The binder covers a patch of bacterial acylphosphatase where a glycine-rich loop runs into a charged helix. A loop bearing proline and histidine borders one side, and the last strand and terminal tyrosine border the other.

Target sequence: MNLHRKILVRGRVQGVGFRDATWRKAMELGILGSVRNLDDGRVEILASAKSELMEQFENWCRNGPPHARVDQIQISESSSVDFLEFRVEY

Starting minibinder, 63 residues: DYKAEAKYLIERDPEALERLLRFLYREYRANRGNEAAFGYYASALDYAEDLYYKRYRRPVFYR

The binder meets this surface mainly through its second and third helices and its C-terminal tail. The effects on binding described here are plausible, but they and the structures are computed, not measured. Each trial modifies the reference, meaning the best design so far. Residues belong to the binder unless marked as the target's.

## Trial 1: D50N

D50N is expected to reduce affinity. D50, on helix 3, forms a salt bridge with target R19, whereas asparagine only grazes target Y90. The two side chains are similar in size, so the lost charge is the likely cause.

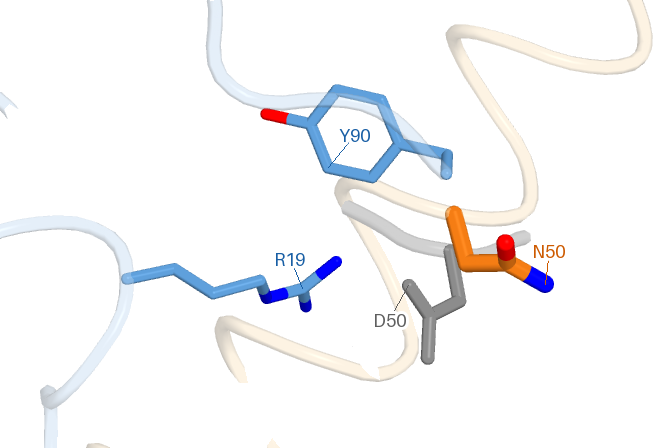
D50N beside target R19 and Y90, with the old side chain gray, the new one orange and target residues blue. Dashes in these pictures mark polar contacts in a single prediction; a bond that most other predictions lack is treated as absent in the text.

## Trial 2: Y25L+E49L

The predicted effect of Y25L+E49L is strongly negative. Y25 hydrogen-bonds to target D20 and R24, and E49 to target Y90. Leucine can make none of these bonds, which may explain why no reliable binding arrangement emerges.

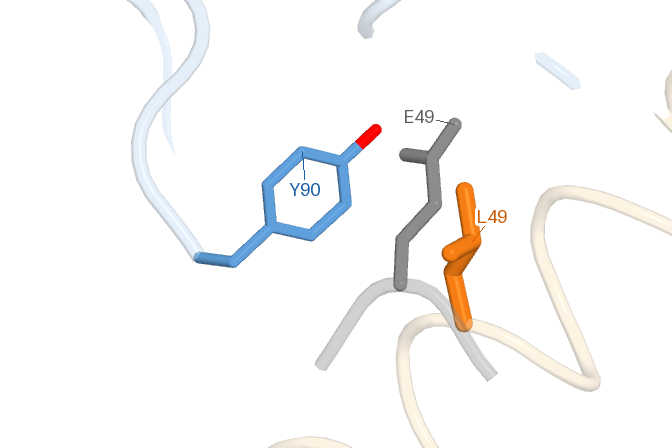
E49L beside target Y90.

## Trial 3: S43T+Y53I

S43T+Y53I is expected to be a much weaker binder. In the reference, S43 brushes target G15 and Y53 rests against target Y90. The variant cannot be placed with confidence; two β-branched side chains may suit helix 3 poorly.

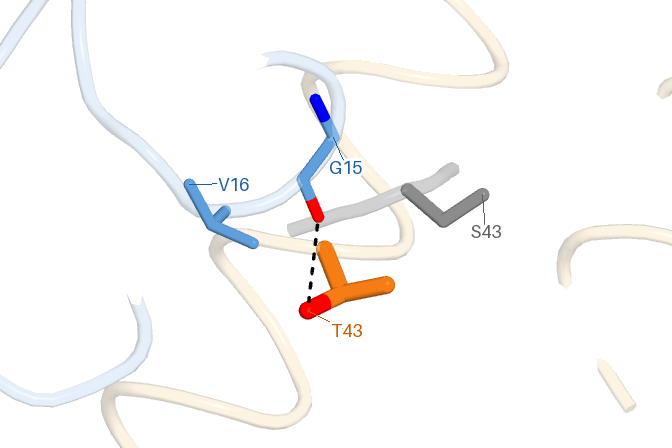
S43T near target G15 and V16.

## Trial 4: R29K+R63W

R29K+R63W is computed to be highly unfavorable. R29 lies against target R24, while R63 pairs with target D20, touches target W23 and V88, and hydrogen-bonds to target Y90. The variant's placement is uncertain. Tryptophan cannot supply the salt bridge, though either replacement could be responsible.

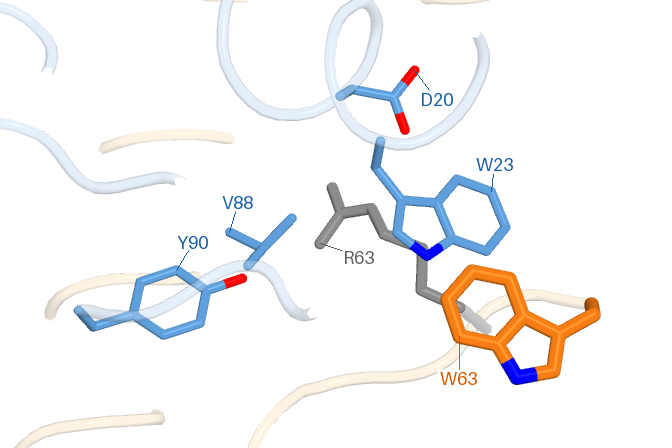
R63W overlaid on the earlier design's pose, with target D20, W23, V88 and Y90.

## Trial 5: R32V+F38Y

R32V+F38Y is expected to enhance affinity greatly and becomes the reference. V32 keeps the backbone hydrogen bond to target H67 and adds packing against target P66. Y38 preserves the ring's contacts with target V16 and H67 while gaining a hydrogen bond to the backbone of that valine. Elsewhere, backbone bonds appear between S43 and target G15, and between R63 and target V88. Both replacements add a contact while keeping the old ones, so either or both may account for the gain.

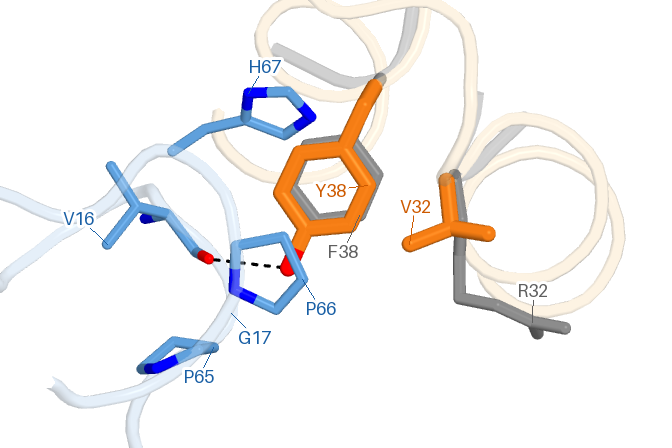
R32V+F38Y among target V16, G17, P65, P66 and H67.

## Trial 6: R29D+R63I

For R29D+R63I, the predicted effect is sharply negative. Aspartate might in principle attract target R24, but isoleucine cannot reproduce the salt bridge from R63 to target D20. No dependable model of the complex results, and the two effects cannot be separated.

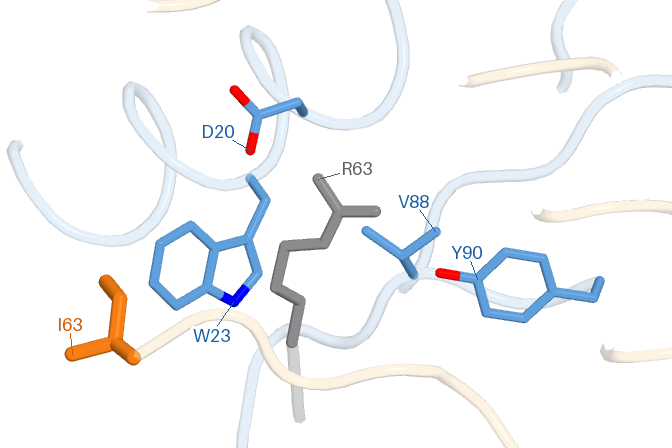
R63I overlaid on the earlier design's pose, with target D20, W23, V88 and Y90.

## Trial 7: R29A

R29A alone is expected to reduce affinity substantially. R29 lies against target R24 despite their like charges, and alanine makes no lasting contact. The binder shifts, and V32 loses its hold on target P66 and H67. The long side chain's packing apparently outweighs any repulsion.

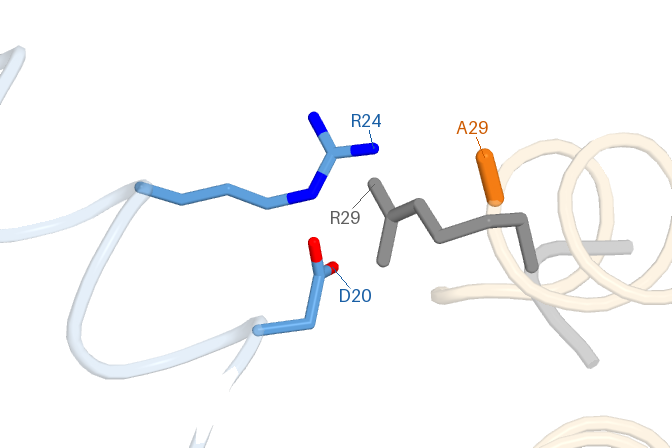
R29A near target D20 and R24.

## Trial 8: Y38V+Y53W

A far weaker binder is expected from Y38V+Y53W. Valine lacks the ring and hydroxyl with which Y38 engages target V16, and tryptophan enlarges the side chain facing target Y90. Either could disturb the fit, but the variant's position is too uncertain to tell.

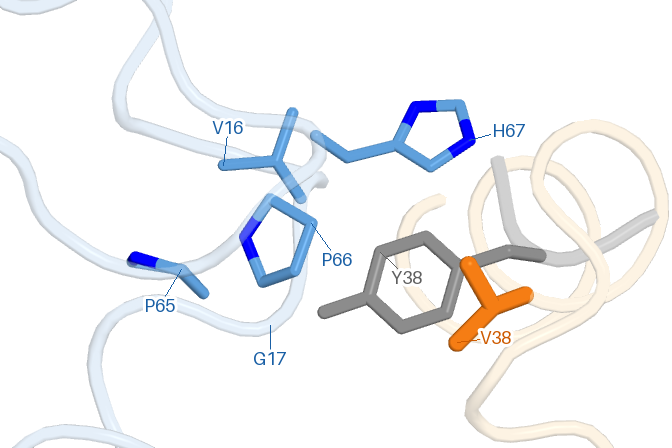
Y38V among target V16, G17, P65, P66 and H67.

## Trial 9: S43R

S43R is computed to be unfavorable. Arginine leans on target G15, but the backbone hydrogen bond to that glycine disappears. D46 also loses its packing there, and R63 its backbone bond to target V88. Added bulk probably hinders the close approach of the two main chains.

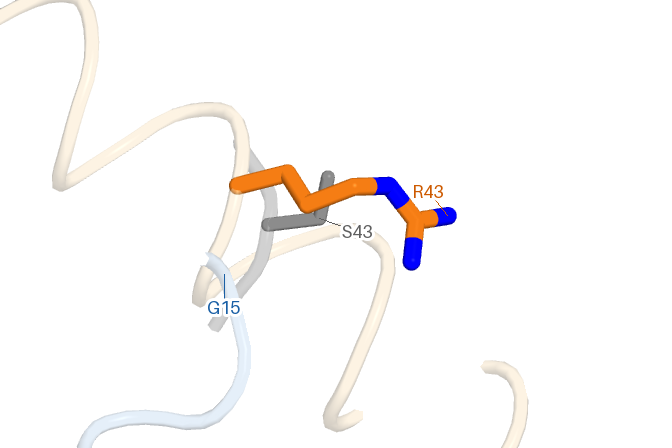
S43R beside target G15.

## Trial 10: G39L

The predicted effect of G39L is positive, and it is carried forward. Glycine scarcely reaches target G15, whereas leucine nestles against target V16 and H67, probably filling vacant space while also favoring the helix. E49 trades its hydrogen bond to target Y90 for a salt bridge with target R19, and R63 loses contact with target V88.

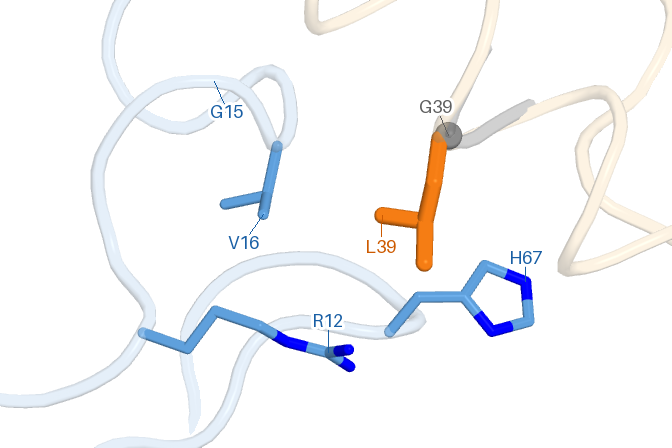
G39L with target R12, G15, V16 and H67.

## Trial 11: L39F+A42L

L39F+A42L is expected to reduce affinity severely. L39 and A42 both touch target V16, and both replacements are larger. Crowding is a reasonable inference, although there is no trustworthy bound structure to confirm it.

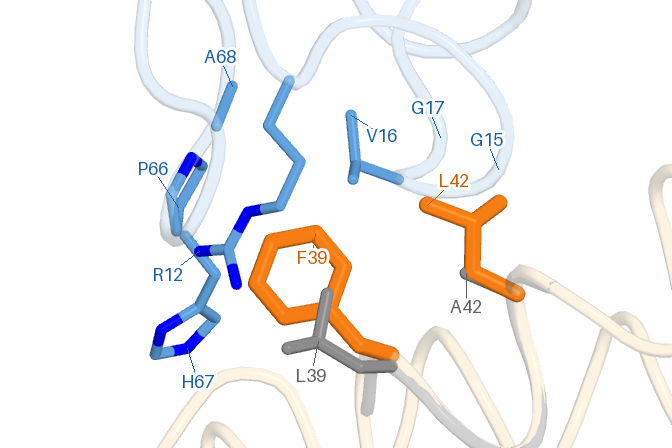
L39F+A42L overlaid on the earlier design's pose, near target G15, V16, G17 and H67.

## Trial 12: D46T+Y53F

D46T+Y53F is expected to be a weaker binder. D46 forms a salt bridge with target R19 and hydrogen bonds with target N37 and the backbone of target G15; threonine retains only packing against the glycine. F53 still meets target Y90, so the lost polar network is the likelier, though unproven, cause.

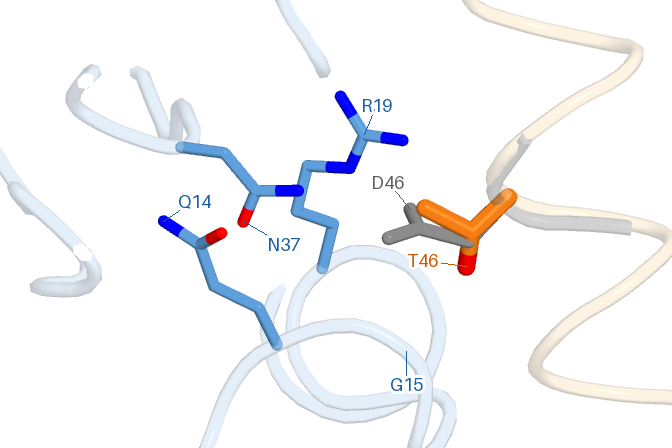
D46T with target Q14, G15, R19 and N37.

## Trial 13: L17A+G33N

L17A+G33N is computed to be favorable and becomes the reference. Neither position touches the target consistently, before or after, so direct contacts do not explain the gain. Elsewhere, P59 settles against target Y90, R63 adds packing with target D20, and E49 gives up target R19 to regain its hydrogen bond with target Y90.

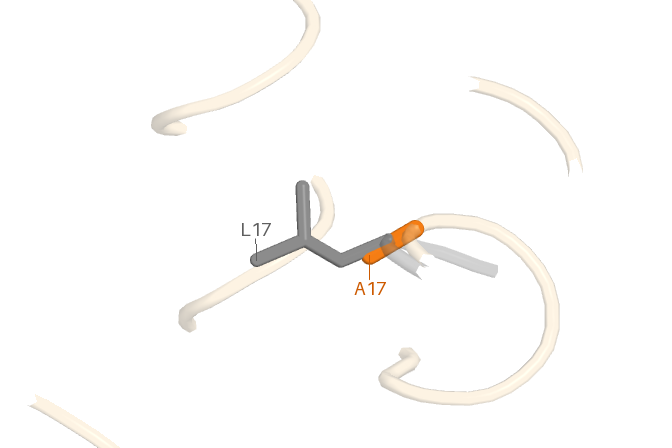
L17A, with no target residue near enough to be drawn.

## Trial 14: E49M

E49M is expected to leave affinity about unchanged, and the reference keeps E49. Methionine maintains the packing against target Y90 without the hydrogen bond. Y62 gains contacts with target D20 and W23, perhaps offsetting those lost between R63 and target D20 and between Y28 and target R24.

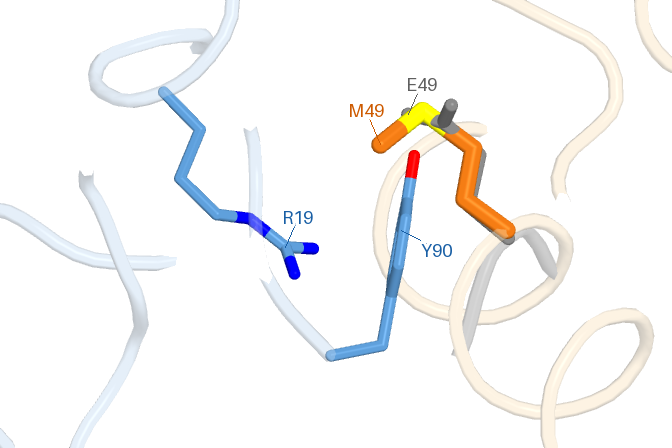
E49M near target R19 and Y90.

## Trial 15: P59L+R63K

P59L+R63K has a negative predicted effect. Leucine still touches target Y90, but lysine holds none of the arginine's contacts, and E49 loses its hydrogen bond to target Y90. Positive charge alone seems insufficient at position 63, where arginine's flat guanidinium group can both pack and donate several hydrogen bonds.

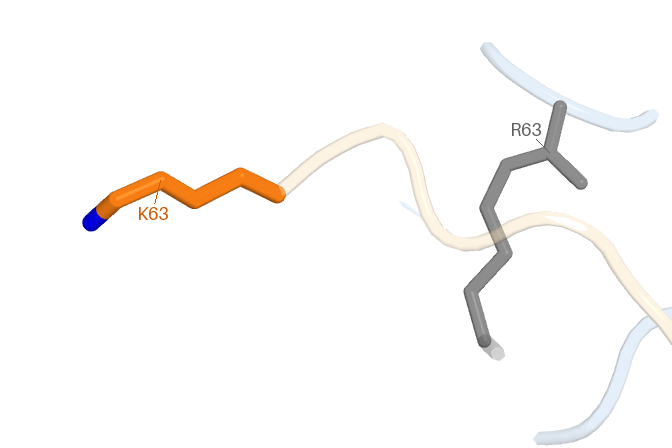
R63K, with the old binder overlaid on the new pose and no target residue near enough to be drawn.

## Trial 16: D46W

D46W is computed to be strongly unfavorable. The small carboxylate linking target G15, R19 and N37 gives way to a bulky neutral ring, and the binder has no well-defined position. Lost charge pairing and crowding probably both contribute.

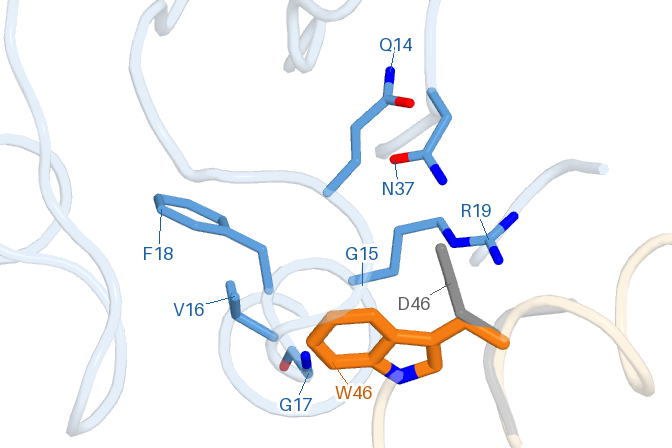
D46W overlaid on the earlier design's pose, near target G15, R19 and N37.

## Trial 17: A42Y+P59M

A42Y+P59M is expected to reduce affinity markedly. Alanine touches only target V16, while tyrosine also reaches target G15 and G17; methionine keeps proline's contact with target Y90. However, L39 leaves target H67, and hydrogen bonds from S43 to target G15 and from Y28 to target R24 vanish. The large ring may wedge the surfaces apart.

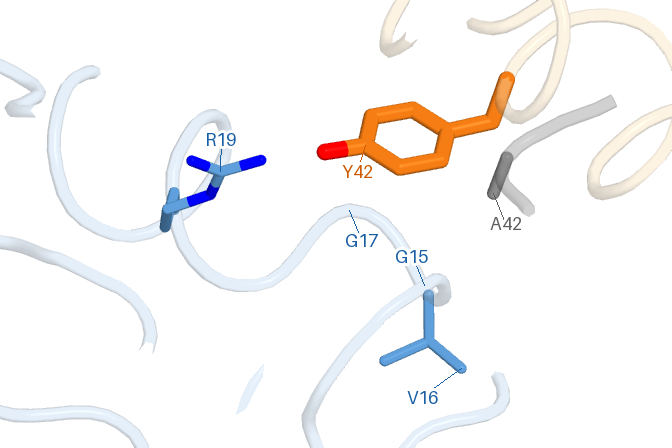
A42Y with target G15, V16, G17 and R19.

## Trial 18: E49R+P59I

With E49R+P59I, a much weaker binder is expected. Both new side chains still touch target Y90, but position 49 loses its hydrogen bond. R63 also releases target D20, and Y38 no longer rests on target V16. Reversing the charge near target R19 may be responsible, although isoleucine could contribute.

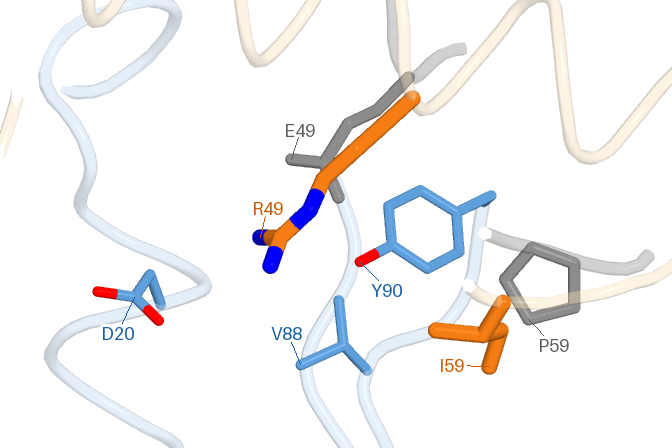
E49R+P59I with target D20, V88 and Y90.

## The resulting design

The best design is that of trial 13, carrying L17A+R32V+G33N+F38Y+G39L. It is expected to be a much stronger binder than the start, and its interface is modelled with confidence.

Final sequence: DYKAEAKYLIERDPEAAERLLRFLYREYRANVNNEAAYLYYASALDYAEDLYYKRYRRPVFYR

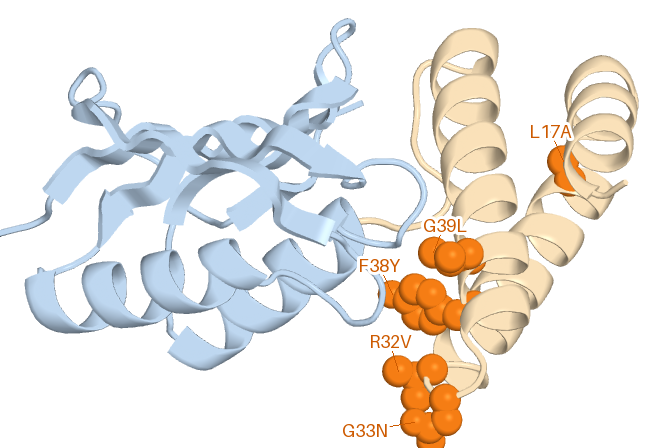
The final complex, with the target pale blue, the binder pale orange and side chains that differ from the start as orange spheres.

## What the target wants

Around target V16, P66 and H67, the predictions favor close packing: leucine at 39 and, tested together, valine at 32 and a hydrogen-bonding tyrosine at 38. Beside the target's glycine-rich loop, they favor small residues at 42 and 43.

The polar surface is best matched by aspartates at 46 and 50 facing target R19, and arginines at 29 and 63 against target R24 and D20, respectively. Y25 and Y28 add hydrogen bonds to target D20, while E49, Y53 and P59 surround target Y90, with methionine tolerated at 49.

The predictions discourage bulk at 42, 43 or 46, neutralizing the aspartates, shortening R29, replacing R63 and, tentatively, placing a positive charge at 49.